The starting design is a 92-residue minibinder that lays two helices and their connecting loop against a bacterial methylated-DNA--protein-cysteine methyltransferase, a DNA repair protein.

Target: MVHAVMDSPIGSITLVGADGELSGLYMERQRYAPESYGERDDGAFPDAVEQLTEYFAGTRTEFDLRLAPKGTPFQQQVWAALREVRYGETTTYGELAATIGRPTASRAVGHANGHNPISIVVPCHRVIGTTGSLTGYGGGLPRKRFLLALEAGTPALL

Starting design: SNNMTKLDKKLLKQKKIVEDTADEVFDKLDEVKKRKGLGEHEPVNPEIDKLIDEMIELRVNFQALDVDNYDQEGFEAFLAKAKEVLKALAAQ

Predicted structure:
């Protein structure tokens, strides 16, 4: 496992993975982040750096990256469904639970959403409350607000 | 061929017990987080977090069963794990 660090409008982003597959994307002081990221190699994820740069510039709305997130079978199901939430759109834990065929499991879905190891690319920031509240975000609510505003075409100041 | 079999009724009842027990665990988790000043998506600790993940997998596996692959041990394993989680949360 190696990691790369890139600058972004939301601070430093740490990319984690091996063999050209991305297994982690972490913001500074992100909840559920691992204690260490392995050896540093800032050249390890050139496609991810390029696509994230384009995303933050507002010119990319979809990612084309090889992902290898680690998690339980249920977590993998939730994260796969999250990837289907389109740029500029939002969903709720209840809607996501229904999408995966488990409409009574919204609280388990919320737990899995918070454990998302690949922020932004697996768009857990697009999950909001039924009243439009931001709920929670592993990278903090200011960053969640920034990402949502960027995708709505109205970038917020941090 | 007639109405629901005894096993169909047992499975349906056990699936409801699994759902209600999982809700109880999440209610307790929310209470612990509130008392400790933890936000949504902040873990109580890694060990409890792992137990919750294990409980979720047992829940998902049991909810997928029908009478043709009924698994009483899966029901008992879920209840035991949920009890383990509740005990760990009560110690917090």

The binder's first helix presents Phe26, Asp27 and Asp30 to target Arg107. Its loop runs past target Arg31, Tyr32 and Tyr93, and its second helix crosses target Phe74, Ala108, His111 and His115. Every structure and outcome here comes from computation, and none has been measured. Each step makes its swaps in the best design so far.

## Step 1: Phe26 and Asp53

Binder Phe26 rests against target Arg107 and Ala108, while binder Asp53 hydrogen-bonds to target His111. What follows from Phe26→Tyr with Asp53→Arg?

Result: A large predicted loss, with no reliable placement on the target. The added hydroxyl may fit poorly, or the long, positive arginine may disturb the His111 site, but the pair cannot tell us which.

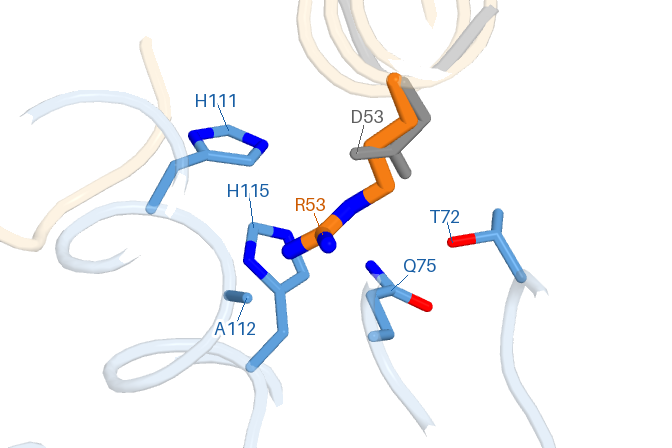
Asp53→Arg overlaid on the earlier pose near target Gln75, His111 and His115, with the old side chain gray, the new one orange and target residues blue. The close-ups each come from a single predicted structure, whose polar contacts are dashed; the discussion ignores those that don't recur across predictions.

## Step 2: Glu19 and Glu40

These binder glutamates hydrogen-bond to target Thr104 and Tyr93, respectively. How does the design fare with Glu19→Leu and Glu40→Thr?

Result: It is a far poorer predicted binder, and its position becomes uncertain. Lost hydrogen bonds are a tempting explanation, but nothing here shows that either is essential.

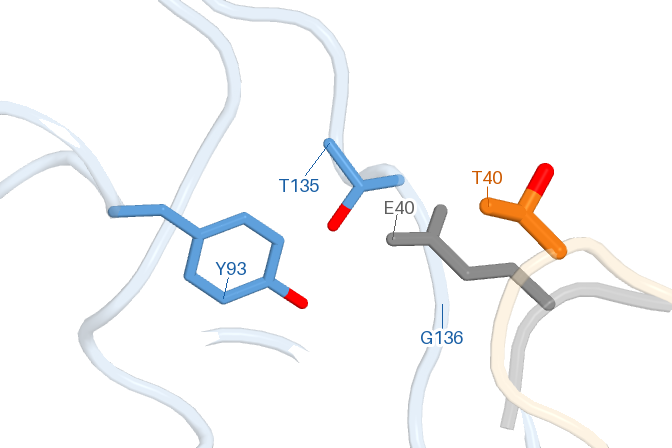
Glu40→Thr overlaid on the earlier pose, beside target Tyr93, Thr135 and Gly136.

## Step 3: Pro43 and Glu57

Binder Pro43 leans on target Tyr32. Binder Glu57 lies along target Thr72, Pro73 and Phe74, hydrogen-bonding to Thr72 and the Phe74 backbone. What do Pro43→Leu and Glu57→Tyr do?

Result: They are predicted to weaken binding greatly, and no convincing complex forms. Removing proline may loosen the loop, and a tyrosine ring may be unable to reproduce glutamate's hydrogen bonds.

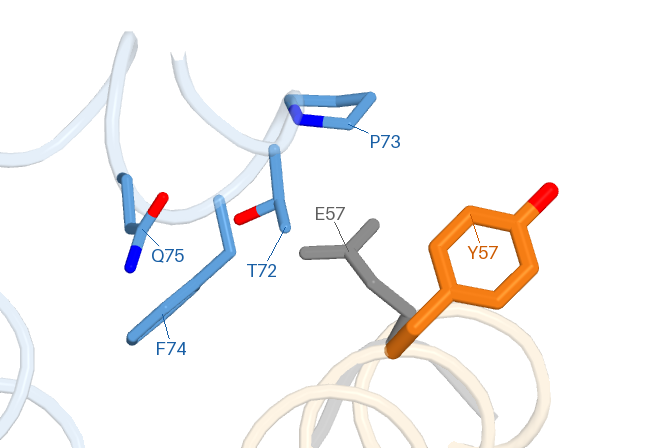
Glu57→Tyr beside target Thr72, Pro73, Phe74 and Gln75.

## Step 4: Phe26 and Glu57

Phe26→Ile puts a branched side chain where the ring meets target Arg107 and Ala108. Glu57→Leu puts a hydrocarbon where the acid meets target Thr72 and Phe74. How does the interface respond?

Result: The predicted loss is large, with no dependable pose. Leucine's side chain cannot hydrogen-bond, and isoleucine lacks a flat face to lay against arginine, so either could be responsible.

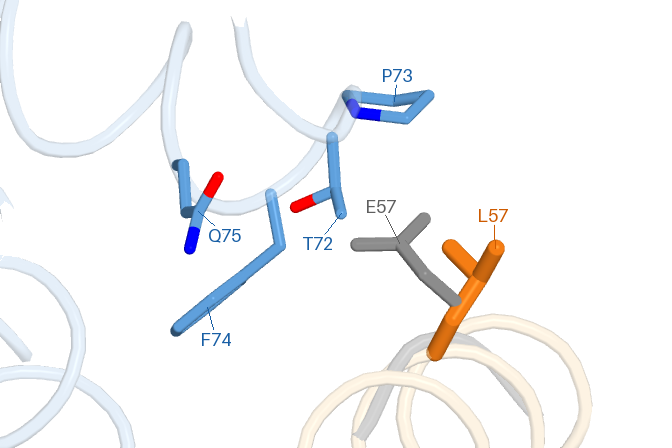
Glu57→Leu overlaid on the earlier pose, near target Thr72 through Gln75.

## Step 5: Glu40 and Glu57

Binder Glu40 bonds to target Tyr93, and binder Glu57 to target Thr72 and the Phe74 backbone. Where do Glu40→Ile and Glu57→Lys lead?

Result: To a much poorer predicted binder that finds no settled position. A backbone NH needs a hydrogen-bond acceptor, and lysine offers a donor, which makes position 57 a plausible but unproven cause.

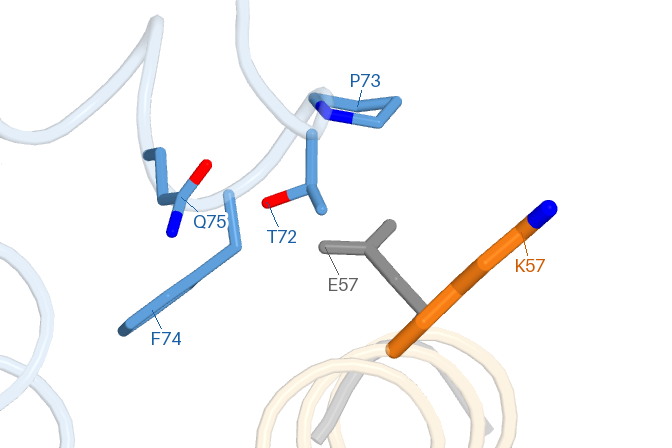
Glu57→Lys with target Thr72, Pro73, Phe74 and Gln75.

## Step 6: Asp30

Binder Asp30 forms a salt bridge with target Arg107. Arginine can pair with acids or aromatic rings, so what should we expect from Asp30→Tyr?

Result: The swap is predicted to weaken binding. Tyr30 finds no lasting contact, and although binder Asp23 now bridges to Arg107, this apparently does not compensate. A negative charge seems to suit position 30.

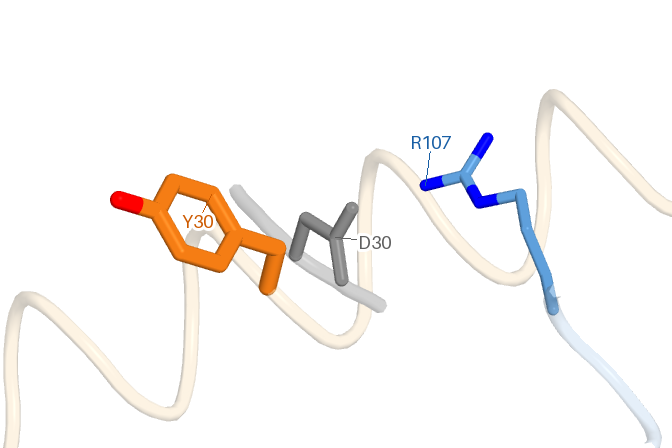
Asp30→Tyr beside target Arg107.

## Step 7: Asp53 and Glu57

Binder Asp53 bonds to target His111, and binder Glu57 to target Thr72 and Phe74. What happens when Asp53→Leu and Glu57→Gln remove both charges?

Result: A predicted loss, so the starting design remains the best so far. Leu53 lies against target His111 and His115, while Gln57 keeps glutamate's hydrogen bonds but loses its packing against Thr72 and Phe74. Binder His41 and Asp49 gain bonds to target Tyr32 and His111, respectively. Keeping an acceptor at 57 may be why the complex retains a defined pose.

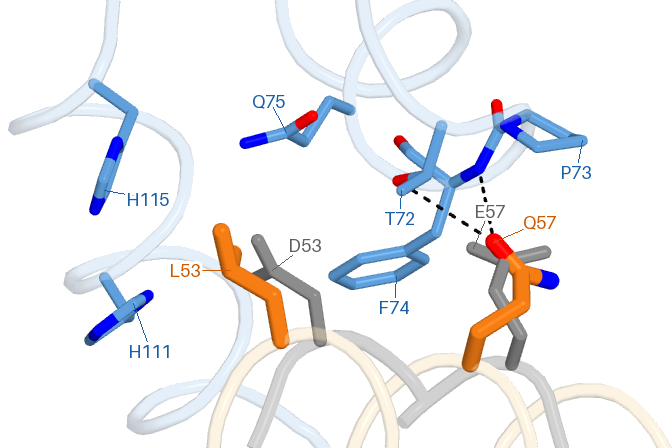
Glu57→Gln and Asp53→Leu near target Thr72, Phe74, His111 and His115.

## Step 8: His41

In the binder's loop, His41 hydrogen-bonds to target Tyr93 and sits against target Gly114, Gly136 and Tyr137. What does His41→Gln change?

Result: It is predicted to strengthen binding and is carried forward. Gln41 bonds to target Tyr93, Asn113 and Thr135, perhaps because a flexible amide reaches partners that a ring cannot. Nearby, binder Glu40 loses its Tyr93 bond, while binder Pro46 and Asp49 settle against target Tyr32 and His111, respectively.

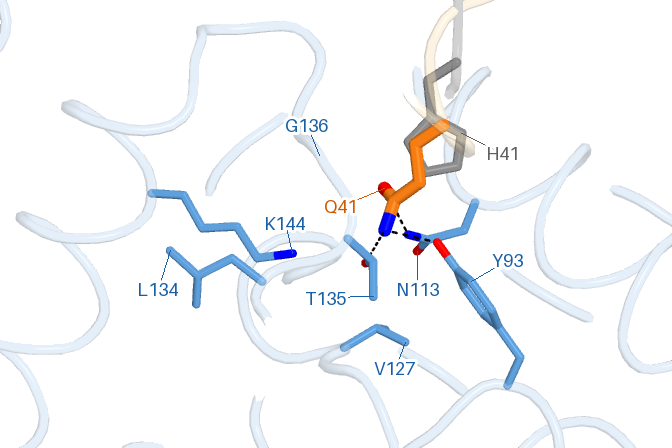
His41→Gln among target Tyr93, Asn113, Thr135 and Gly136.

## Step 9: Gln41 and Asp53

Binder Gln41 now bonds to target Tyr93, Asn113 and Thr135, and binder Asp53 to target Gln75 and His111. How do Gln41→His and Asp53→Asn fare together?

Result: A large predicted loss, without a trustworthy pose. The first swap undoes the previous step and the second removes a charge, but the contacts do not explain so steep a drop.

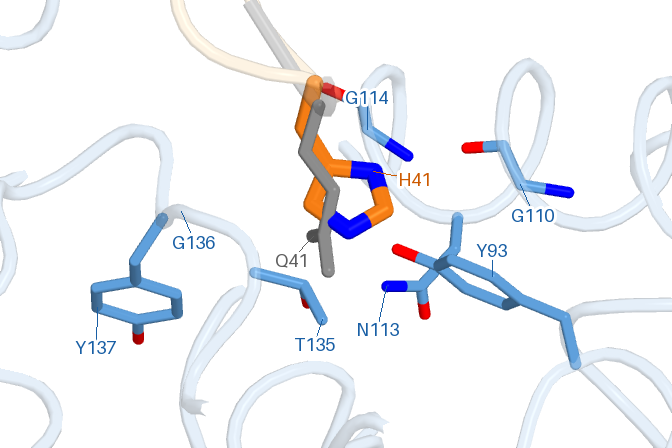
Gln41→His overlaid on the earlier pose, near target Tyr93, Asn113 and Thr135.

## Step 10: Asp23 and Gly39

Binder Asp23 only grazes target Arg107, and binder Gly39 has no consistent partner. What comes of Asp23→Glu with Gly39→Asp?

Result: A better predicted binder, and both swaps are kept. Glu23 forms a salt bridge with target Arg107, probably helped by its extra length, and Asp39 forms one with target Arg31, which binder Glu42 also touches. Together these charge pairs seem to outweigh Gln41 losing its bonds to target Asn113 and Thr135.

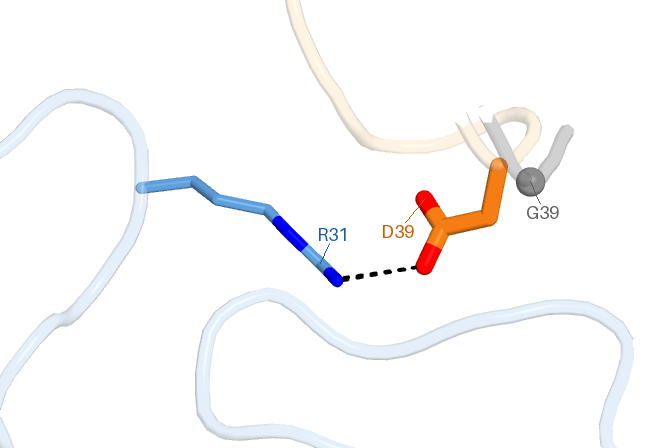
Gly39→Asp beside target Arg31.

## Step 11: Ile52 and Ile56

Both binder isoleucines touch target His111, and Ile56 also meets target Phe74 and Ala108. What if Ile52→Ser shrinks one while Ile56→Phe enlarges the other?

Result: Binding is predicted to weaken sharply, and the binder cannot be placed with confidence. Serine gives up nonpolar surface, while phenylalanine may crowd a space that isoleucine already fills.

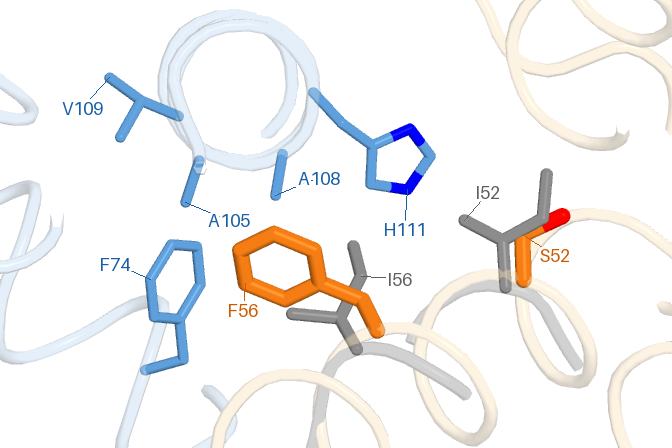
Ile56→Phe and Ile52→Ser overlaid on the earlier pose, by target Phe74, Ala108 and His111.

## Step 12: Glu42 and Asp53

Binder Glu42 lies against target Arg31 in a salt bridge, and binder Asp53 bonds to target Gln75 and His111. What is the effect of Glu42→Phe and Asp53→Ala?

Result: Predicted binding is about the same, and neither swap is kept. Phe42 still rests on Arg31, Ala53 scarcely reaches the target, and binder Asp49 gains contact with target His115. Neither acid appears indispensable here, though the swaps could offset each other.

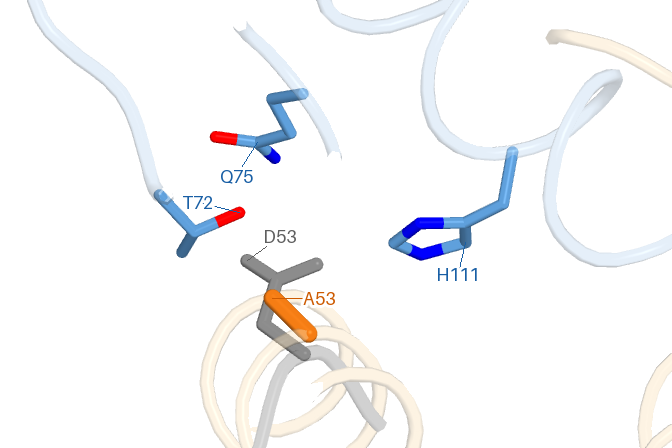
Asp53→Ala near target Thr72, Gln75 and His111.

## Step 13: Glu19 and Arg59

Binder Glu19 hydrogen-bonds to target Thr104, while binder Arg59 bonds to that residue's backbone and touches target Ala105. How do Glu19→His and Arg59→Gln play out?

Result: A predicted gain, and both are carried forward. His19 merely brushes Thr104, as Gln59 does target Ala108. Elsewhere, binder Val60 gains a backbone hydrogen bond with target Arg102, and binder Asp49 presses against target His115. The second helix may seat better, but the new side chains' own contacts do not explain the gain.

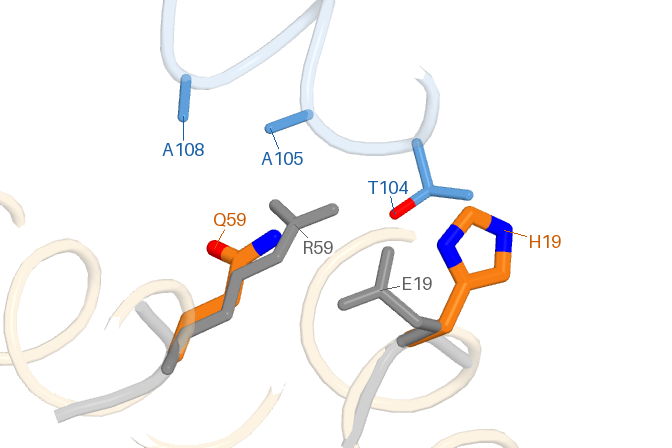
Arg59→Gln and Glu19→His near target Thr104, Ala105 and Ala108.

## Step 14: Phe26 and Asp49

Binder Phe26 covers target Arg107 and Ala108, and binder Asp49 touches and hydrogen-bonds to target His115. What follows from Phe26→Asn with Asp49→Ala?

Result: A far poorer predicted binder, with no clear pose. Every variant lacking Phe26 has suffered a large predicted loss, which suggests that its ring matters, although each also carries a second swap.

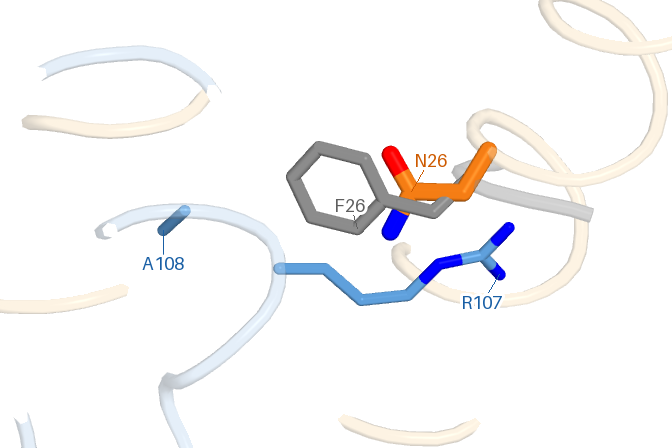
Phe26→Asn overlaid on the earlier pose, beside target Arg107 and Ala108.

## Step 15: Gln41

Binder Gln41 now has a backbone hydrogen bond with target Tyr32, bonds to Tyr93, and touches Gly114 and Gly136. What does Gln41→His do on its own?

Result: Predicted binding hardly moves, and Gln41 stays. His41 keeps the Tyr93 bond, touches target Tyr137 and bonds to the Gly136 backbone. Glutamine's earlier advantage may have depended on its bonds to target Asn113 and Thr135, which disappear in step 10.

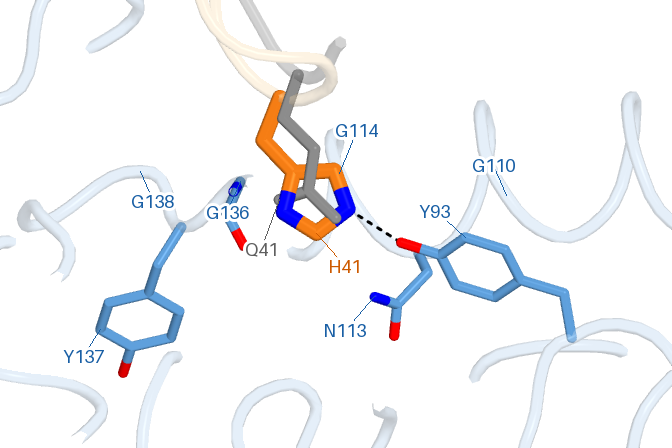
Gln41→His among target Tyr93, Gly114, Gly136 and Tyr137.

## Step 16: Glu40

Binder Glu40 now hydrogen-bonds to target Tyr93 and Thr135. How does the design respond to Glu40→Leu?

Result: There is no appreciable predicted change, so Glu40 remains. Leu40 only skims Thr135, but binder Gln41 gains a bond to the target's Gly114 backbone and contact with Tyr137, which may compensate. This also cautions against blaming the loss of Glu40 for steps 2 and 5.

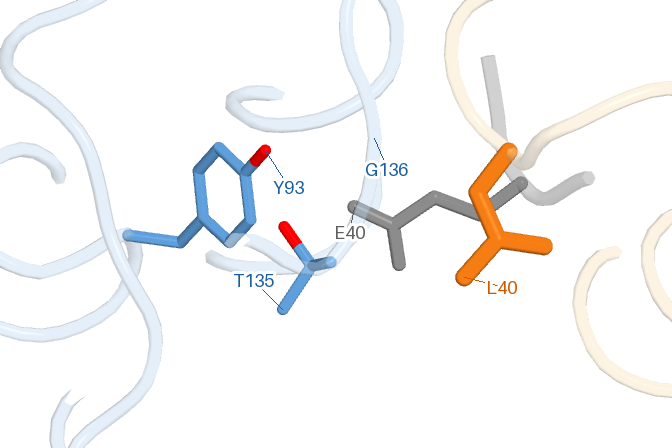
Glu40→Leu beside target Tyr93, Thr135 and Gly136.

## Step 17: Ile56

Binder Ile56 sits among target Phe74, Ala108 and His111. What happens when Ile56→Trp offers them a broader, aromatic surface?

Result: The swap is predicted to weaken binding greatly, leaving no credible pose, and is discarded. Tryptophan is probably too bulky for this space, a reading that also fits phenylalanine in step 11.

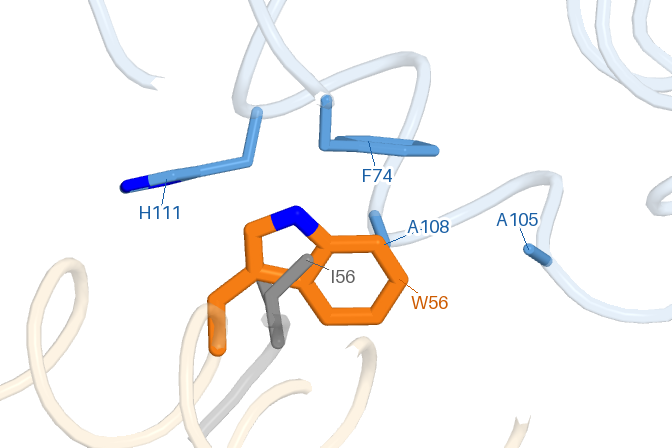
Ile56→Trp among target Phe74, Ala105, Ala108 and His111.

## The final design and what the target wants

The overall best design emerges from step 13 and is a far better predicted binder than the start, with a confidently modelled interface. It carries Glu19→His, Asp23→Glu, Gly39→Asp, His41→Gln and Arg59→Gln.

Final design: SNNMTKLDKKLLKQKKIVHDTAEEVFDKLDEVKKRKGLDEQEPVNPEIDKLIDEMIELQVNFQALDVDNYDQEGFEAFLAKAKEVLKALAAQ

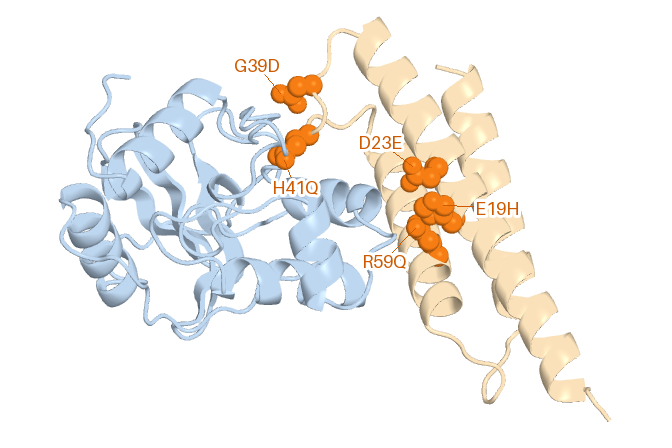
The whole final complex, with the target pale blue, the binder pale orange and the side chains that differ from the start as orange spheres.

The predictions favor acids facing target Arg107 and Arg31: binder Glu23, Asp27 and Asp30 around the former, and Asp39 beside the latter. They also favor nonpolar packing of a particular size, with binder Phe26 against target Arg107 and Ala108, Ile52 against target His111, and Ile56 among target Phe74, Ala108 and His111. Binder position 57 appears to need a hydrogen-bond acceptor, preferably glutamate, for target Thr72 and the Phe74 backbone.

Other binder positions allow more freedom. Glutamine or histidine at 41 can serve target Tyr93, leucine is tolerated at 40, and Phe42 with Ala53 is tolerated as a pair. His19 with Gln59 is favored despite little direct contact.

The predictions argue most directly against tryptophan at 56 and tyrosine at 30. On the less certain evidence of paired swaps, they also discourage replacing Phe26 or putting a nonpolar, aromatic or positive side chain at 57.